A minibinder for a plant acyl carrier protein

A methionine, wedged between an aspartate and a leucine at the start of a helix, marks this site on an acyl carrier protein from a flowering plant. The binder is a helical protein of 67 residues.

Target: MQAARNAIRLLRSFPPPPPAALVWVPAGSRRVSSQASAAAVLLEKQEVTDRVLDLLRSCPFIDPSKVSPTANFKNDLQLDMLDNVQVMVAVEEEFAVEIPNSEADKISSAAHLIDYIAAHPQAK

Starting binder: DEDDDDDEDELKRLIKEKFKRKIKELRAKAKDDDDEEEVEKKIEKYKKKFKKGADGGDFEEVIKALE

Folding the sequences together gives this model.
Amino acid sequence: MQAARNAIRLLRSFPPPPPAALVWVPAGSRRVSSQASAAAVLLEKQEVTDRVLDLLRSCPFIDPSKVSPTANFKNDLQLDMLDNVQVMVAVEEEFAVEIPNSEADKISSAAHLIDYIAAHPQAK
Amino acid sequence: DEDDDDDEDELKRLIKEKFKRKIKELRAKAKDDDDEEEVEKKIEKYKKKFKKGADGGDFEEVIKALE
């Protein structure tokens, strides 16, 4: 019945989670200072929207007719858990950001994703 | 405590992390040698294995795909 419990034992003896960068200092020392980004401006929301929609339409498992700035990943695009991970990886590559799975779990729609990226100071 | 629910959530989290790492590895290699379309096919193949293993309770295949 609970095959998930057996898999936990096997996965636990498997390799640990990836060493997610040096998160011990999440905000200060690695990013040096805001001086380096003083000229950097947040991406325009329309630009983020256009790029997100292009990413979603390029996915073979996404119906391009259902892609919209407000599409819900689960309800409208019908993404599985793994499909969502694949999309988030593409987003990370497109905008040159890192989105931990804990943050990706909170992003349930294209609108939320667009807001997340538009507010992200490191997005390019 | 809440061992039953926690186990299933942790399994899902581990699967997502390993799949994400695998995608990144495959795409990093593609920049050097492989066609992007061929890499996407490999990713789809691994995704199918993960789904089949998780649905059918064949977690040996899930773990093997994580390698």
């Amino acid at each position: 019945m609970q095959a998930a419990r057996n898999a936990i034992r096997l996965l636990r003896s498997f390799p640990p989670p990836p060493p997610a960068a040096l998160v011990w200092v999440p905000a200060g020392s690695r990013r040096v200072s805001s001086q380096a980004s003083a000229a950097a401006v947040l991406l325009e929301k329309q630009e983020v929207t256009d790029r997100v929609l292009d990413l979603l339409r390029s996915c073979p498992f996404i119906d391009p007719s259902k892609v919209s700035p407000t599409a819900n990943f689960k309800n409208d695009l019908q993404l599985d858990m793994l499909d969502n991970v694949q999309v988030m990886v593409a987003v990370e590559e497109e905008f040159a950001v890192e989105i931990p799975n804990s943050e990706a779990d909170k992003i349930s729609s294209a609108a939320h994703l667009i807001d997340y990226i538009a507010a992200h100071p490191q997005a390019k | 405590d809440e061992d039953d629910d926690d186990d299933e959530d942790e399994l899902k989290r581990l699967i997502k992390e390993k799949f994400k790492r695998k995608i990144k590895e495959l795409r990093a290699k593609a920049k050097d040698d492989d066609d992007e379309e061929e890499v996407e096919k490999k990713i789809e193949k691994y995704k199918k294995k993960f789904k089949k293993g998780a649905d059918g309770g064949d977690f040996e295949e899930v773990i093997k795909a994580l390698e």

All structures and outcomes here come from a structural model, so they are plausible predictions that no measurement has verified.

The binder's first two helices face the target's Met81 and the hydrophobic Leu82, Val85 and Val89, which are bordered by acidic side chains. Each trial makes substitutions in the baseline, the best binder so far, and is compared with it.

1. Q: Can the E8D, E17L, R21F variant out-bind the baseline? A: No, it is predicted to tie. Binder positions 8 and 21, on helix 1, make no lasting contact before or after, and Leu17 only grazes target Asn101, as Glu17 does. The new hydrophobic side chains apparently find little to cover. The baseline stays.

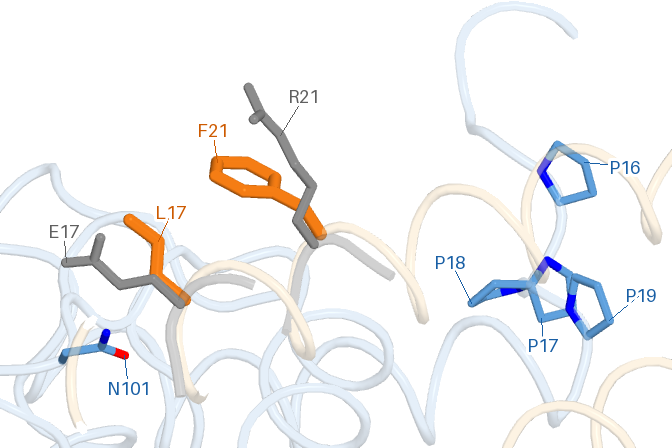
E17L and R21F near target Asn101 and Pro16 to Pro19, with old side chains gray, new ones orange and target residues blue. Here and below, any dashes link polar atoms that lie close in one sampled model; a bond that most other predictions lack is treated as absent in the text.

2. Q: Evaluate E17D, F19K and K20R: better binder, worse binder, or equivalent? A: A far worse binder, by prediction, with no reliable placement on the target. In the baseline, helix 1 lays Phe19 on target Leu82 and Val85. Its Lys20 lies against target Val89, forms a salt bridge with Glu92 and hydrogen-bonds to the Ile99 backbone. A charge on the hydrophobic patch could be costly, as could arginine's broader tip, but these effects cannot be separated.

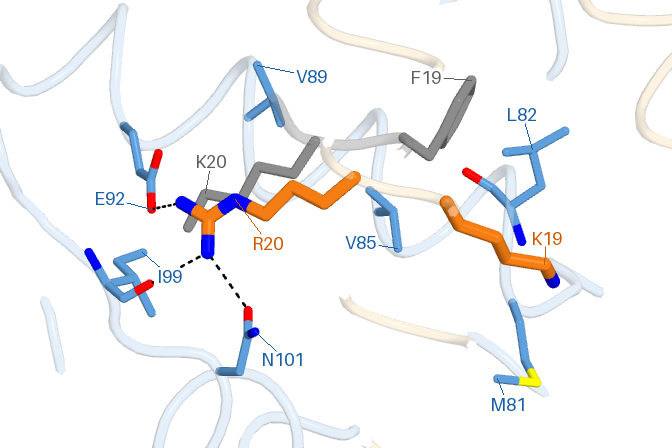
K20R and F19K with target Leu82, Val85, Val89, Glu92 and Ile99.

3. Q: Are E8R, K12E and K51R likely to make the binder stickier? A: No, likely unchanged. Binder position 8 stays out of contact. Glu12 rests on target Met81 just as Lys12 does, suggesting that the carbon stem matters more than the charge. On helix 2, Arg51 keeps the lysine's salt bridges to target Asp80 and Asp83 but no longer packs against Asp80. Nothing is carried forward.

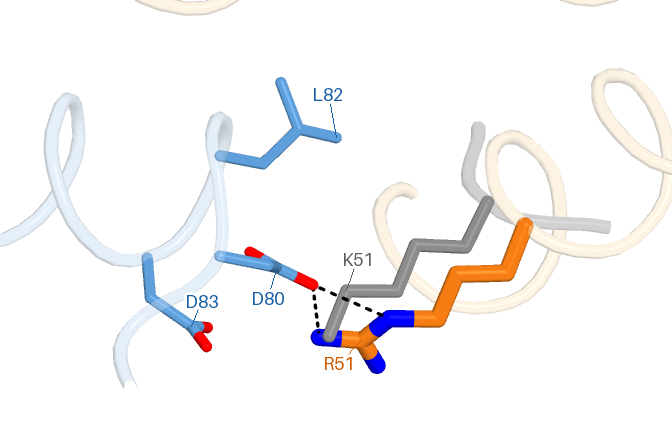
K51R with target Asp80, Leu82 and Asp83.

4. Q: Are D4N and E10K expected to increase affinity? A: No; no change is expected. Both sit early in the binder's helix 1, without steady target contact in either form. Making the binder less negative there seems to do little for an acidic site, and the baseline stands.

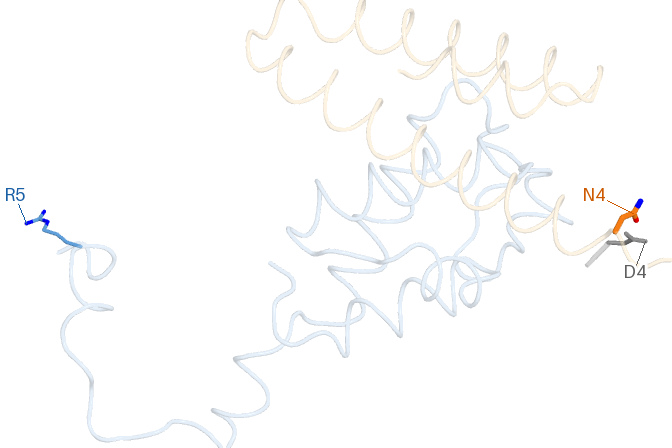
D4N with target Arg5.

5. Q: Do R21N and K47H reduce how well the binder holds on? A: No, the predicted hold is about the same, although the binder shifts. Its position 21 remains unengaged. On helix 2, Lys47 lies against target Leu82 and Asp83, pairs with the Asp83 charge and hydrogen-bonds to Gln86. His47 keeps that packing and instead hydrogen-bonds to Asp80 and Asp83, also leaning on Asp80. Binder Phe19 reaches target Gln86, while binder Glu40 loses its bond to Gln86 and Lys51 its bridge to Asp80. Gains and losses may cancel; the baseline stays.

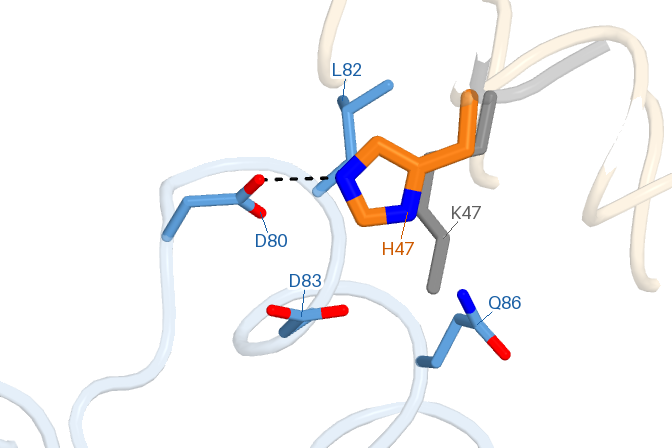
K47H with target Asp80, Leu82, Asp83 and Gln86, the old binder overlaid on the new pose.

6. Q: Can the R27E, I63L, E67P variant out-bind the baseline? A: No, the model has it tying. On helix 1, a salt bridge from Arg27 to target Glu93 gives way to two neighboring negative charges, and binder Glu40 loses its hydrogen bond to target Gln86. Binder positions 63 and 67 stay off the target. The tie suggests that the Glu93 bridge is dispensable. The baseline is kept.

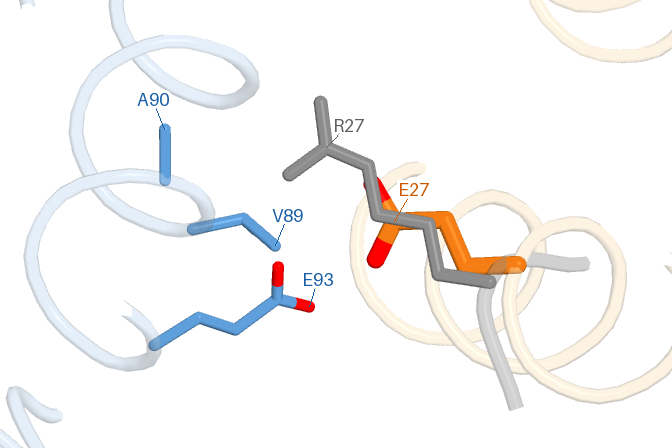
R27E with target Val89, Ala90 and Glu93.

7. Q: Evaluate D7S and E61P: better, worse, or equivalent? A: A better binder, as computed. Neither binder position 7, on helix 1, nor 61, on helix 3, holds a target contact before or after, and binder Glu40 loses its hydrogen bond to target Gln86. The contacts do not explain the gain. Both substitutions enter the baseline.

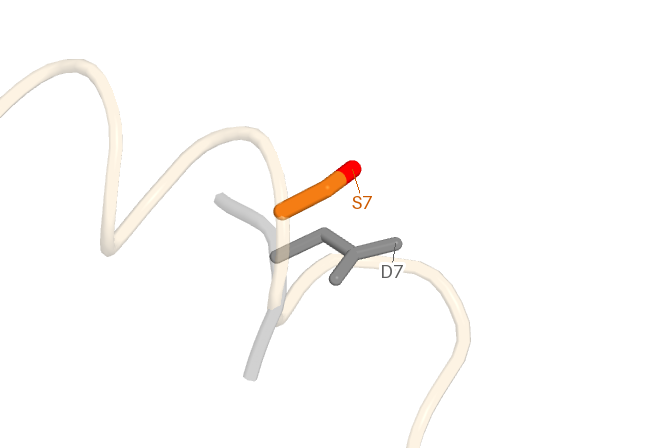
D7S, with the old binder overlaid on the new pose and no target residue near enough to draw.

8. Q: Are K20Y, K24Y and F50L likely to make the binder stickier? A: No, likely far less sticky, and the model cannot dock it convincingly. Both helix 1 lysines in the baseline cross target Val89 and pair with Glu92, and tyrosine offers no positive charge for that job. On helix 2, leucine replaces the ring that covers target Met81 and Leu82. Any of these losses may contribute.

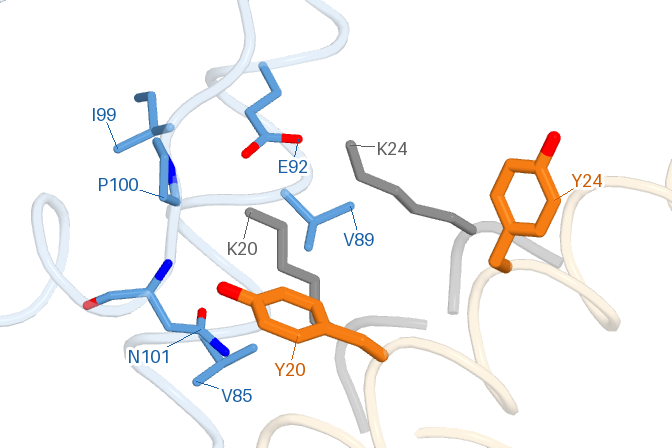
K20Y and K24Y with target Val89, Glu92 and Ile99, the variant overlaid on the earlier pose.

9. Q: Are E17D, K20S and K24E expected to increase affinity? A: No; a large decrease is expected, with no dependable pose. Binder Glu17 only brushes target Asn101, so the lysines are the stronger suspects. Serine is probably too short to reach across target Val89 as Lys20 does, and Glu24 would bring a negative charge toward target Glu92.

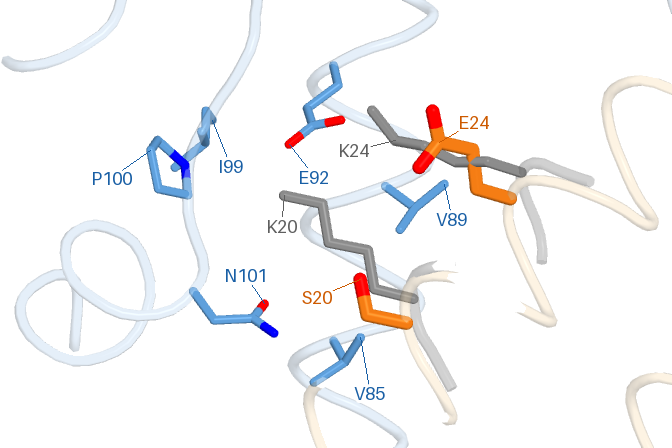
K20S and K24E with target Val89, Glu92 and Ile99, the variant overlaid on the earlier pose.

10. Q: Do F19W and K20N weaken the binder's hold? A: Yes, the predicted hold is greatly reduced, and the binder moves. Its Trp19 still covers target Leu82 and Val85, adding a hydrogen bond to the Leu82 backbone. Its Asn20 touches target Val89 but loses the Glu92 salt bridge and the Ile99 backbone bond. That points toward position 20, though the larger ring could share the blame.

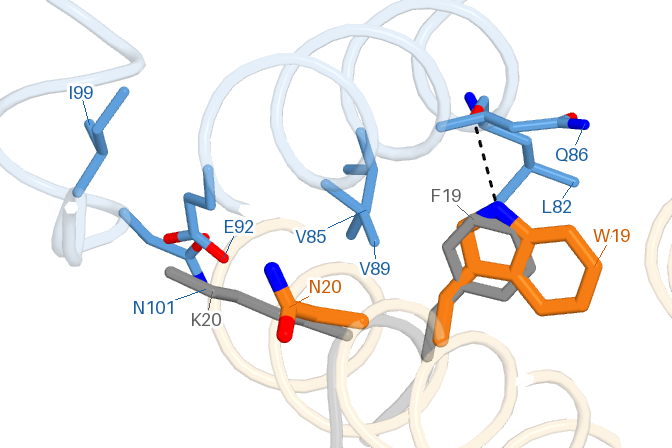
K20N and F19W with target Leu82, Val85, Val89, Glu92 and Ile99.

11. Q: Can the K16Y, D35M, E44V variant out-bind the baseline? A: No, it is predicted to fall short. On helix 1, Tyr16 keeps the lysine's packing on target Met81 and Val85 and adds Asn101, but gives up the salt bridge to Asp105. Binder Ile15 takes over from Lys12 on target Met81, and Phe19 gains Gln86. The two helix 2 substitutions make no steady contact. Perhaps extra packing cannot repay the lost charge pair.

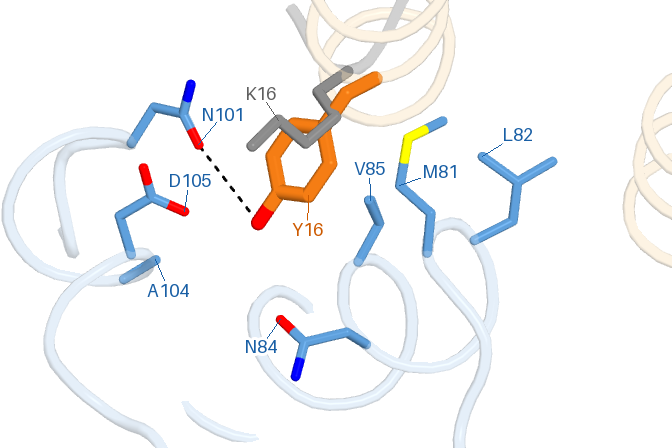
K16Y with target Met81, Val85, Asn101 and Asp105.

12. Q: Evaluate F19M and K31R: better, worse, or equivalent? A: Equivalent, in the model. Binder Met19 covers target Leu82 and Val85 as phenylalanine does, so a flexible hydrophobic chain seems adequate. Binder loop position 31 stays clear of the target. Binder Arg27 adds packing on target Glu93, and Glu40 meets Pro60 and regains its bond to Gln86, without net benefit. The baseline stays.

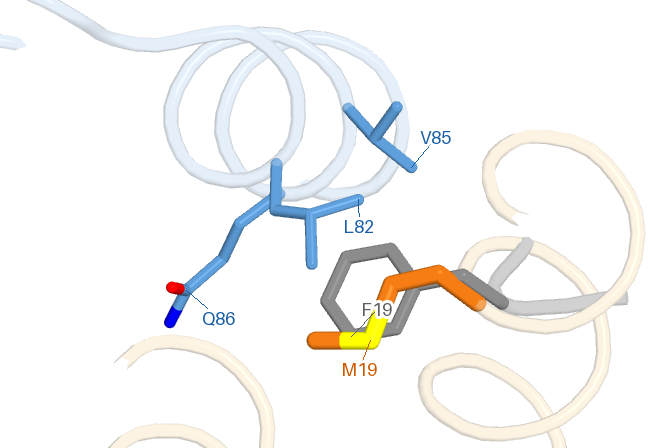
F19M with target Leu82, Val85 and Gln86.

13. Q: Are R27N and D32I likely to make the binder stickier? A: No, likely much less sticky, with no trustworthy pose. Asn27 cannot form the salt bridge to target Glu93, but trial 6 drops that bridge without evident cost. Binder Asp32 sits in a loop, free of steady target contact. Asparagine's weak helix preference or a disturbed loop might matter; the contacts alone leave this unexplained.

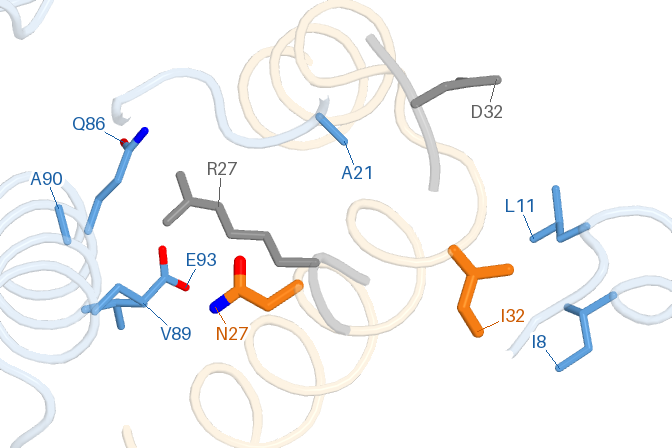
R27N and D32I with target Gln86, Val89 and Glu93, the variant overlaid on the earlier pose.

14. Q: Are E40Q and K51R expected to increase affinity? A: Yes, an increase is expected. In the current baseline, these helix 2 residues only graze the target, Glu40 at Gln86 and Lys51 at Asp80. Now Gln40 hydrogen-bonds to Gln86 and rests on Pro60, while Arg51 forms salt bridges with Asp80 and Asp83. Binder Arg27 and Lys47 add packing on target Glu93 and Gln86, respectively. A neutral amide may suit this acidic surface, but neither substitution is tested alone, and K51R is also part of the tie in trial 3. Both are carried forward.

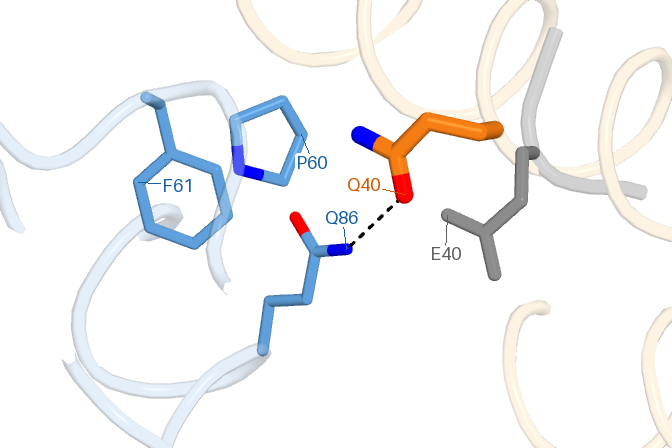
E40Q with target Pro60, Phe61 and Gln86.

15. Q: Do K12V, K20L and I43N loosen the binder's hold? A: Yes, the modelled hold is sharply reduced, and no credible pose emerges. In the baseline, binder Lys12 rests on target Met81, and Ile43, on helix 2, on Gln86. Leucine at binder position 20 is hydrophobic enough for target Val89, but lacks the charged tip that engages Glu92 and the Ile99 backbone. Again a large drop accompanies the replacement of Lys20, though never in isolation.

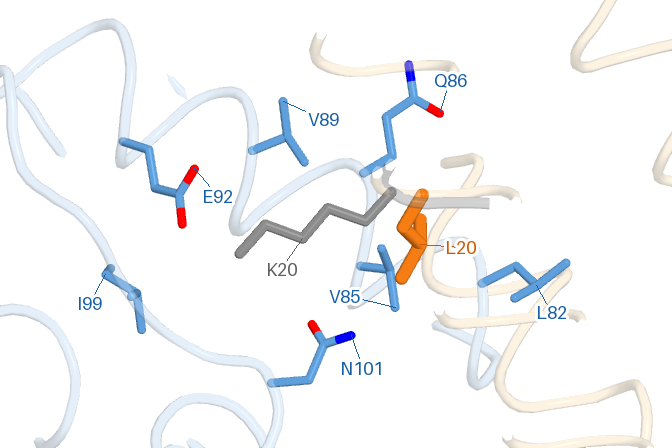
K20L with target Val89, Glu92 and Ile99, the variant overlaid on the earlier pose.

16. Q: Can the D1S, K24R, F50Y variant out-bind the baseline? A: Yes, the model predicts it can. Ser1, like the aspartate it replaces at the binder's tip, makes no steady contact. Arg24 keeps the salt bridge to target Glu92 but loses the lysine's packing on Val89 and its bridge to Glu98. Tyr50 covers target Met81 and Leu82 just as phenylalanine does. Charge and ring are preserved, yet these contacts do not account for the improvement. All three are kept.

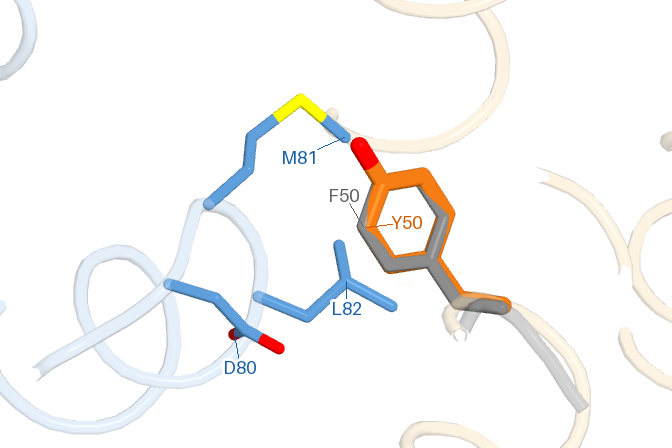
F50Y with target Asp80, Met81 and Leu82.

This variant is the best overall, combining D1S, D7S, K24R, E40Q, F50Y, K51R and E61P. It is predicted to bind far better than the starting design, with a confidently modelled interface.

Final binder: SEDDDDSEDELKRLIKEKFKRKIRELRAKAKDDDDEEEVQKKIEKYKKKYRKGADGGDFEPVIKALE

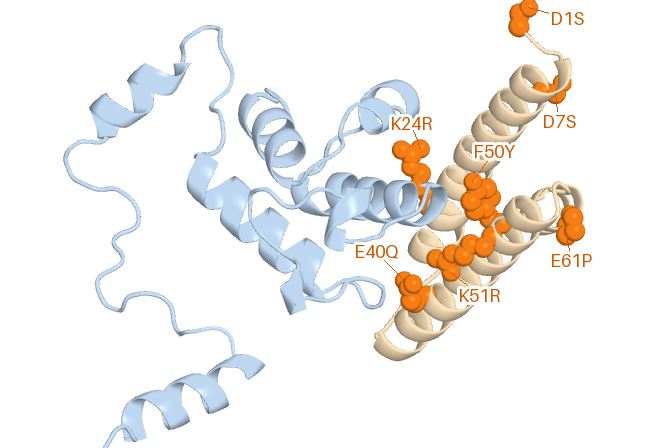
The final complex, with the target pale blue, the binder pale orange and side chains that differ from the start as orange spheres.

What does this target want? The predictions favor hydrophobic cover for its Met81, Leu82, Val85 and Val89, supplied by binder Ile15, Ile23, phenylalanine or methionine at 19, and an aromatic ring at 50.

Around that patch, they favor long, positive binder side chains: Lys16 for target Asp105, Lys20 and Arg24 for Glu92, and Lys47 and Arg51 for the Asp80 and Asp83 corner, where histidine at 47 is also tolerated. Lys20, which also reaches the target's Ile99 backbone, looks the least replaceable. Target Gln86 suits packing from binder Ile43 and a hydrogen bond from Gln40. The charges at binder positions 12 and 27 seem negotiable.

The predictions argue against replacing Lys20, even with arginine, putting a charge at 19, or removing the positive charge at 16 or 24. Each warning is an inference from substitutions made together.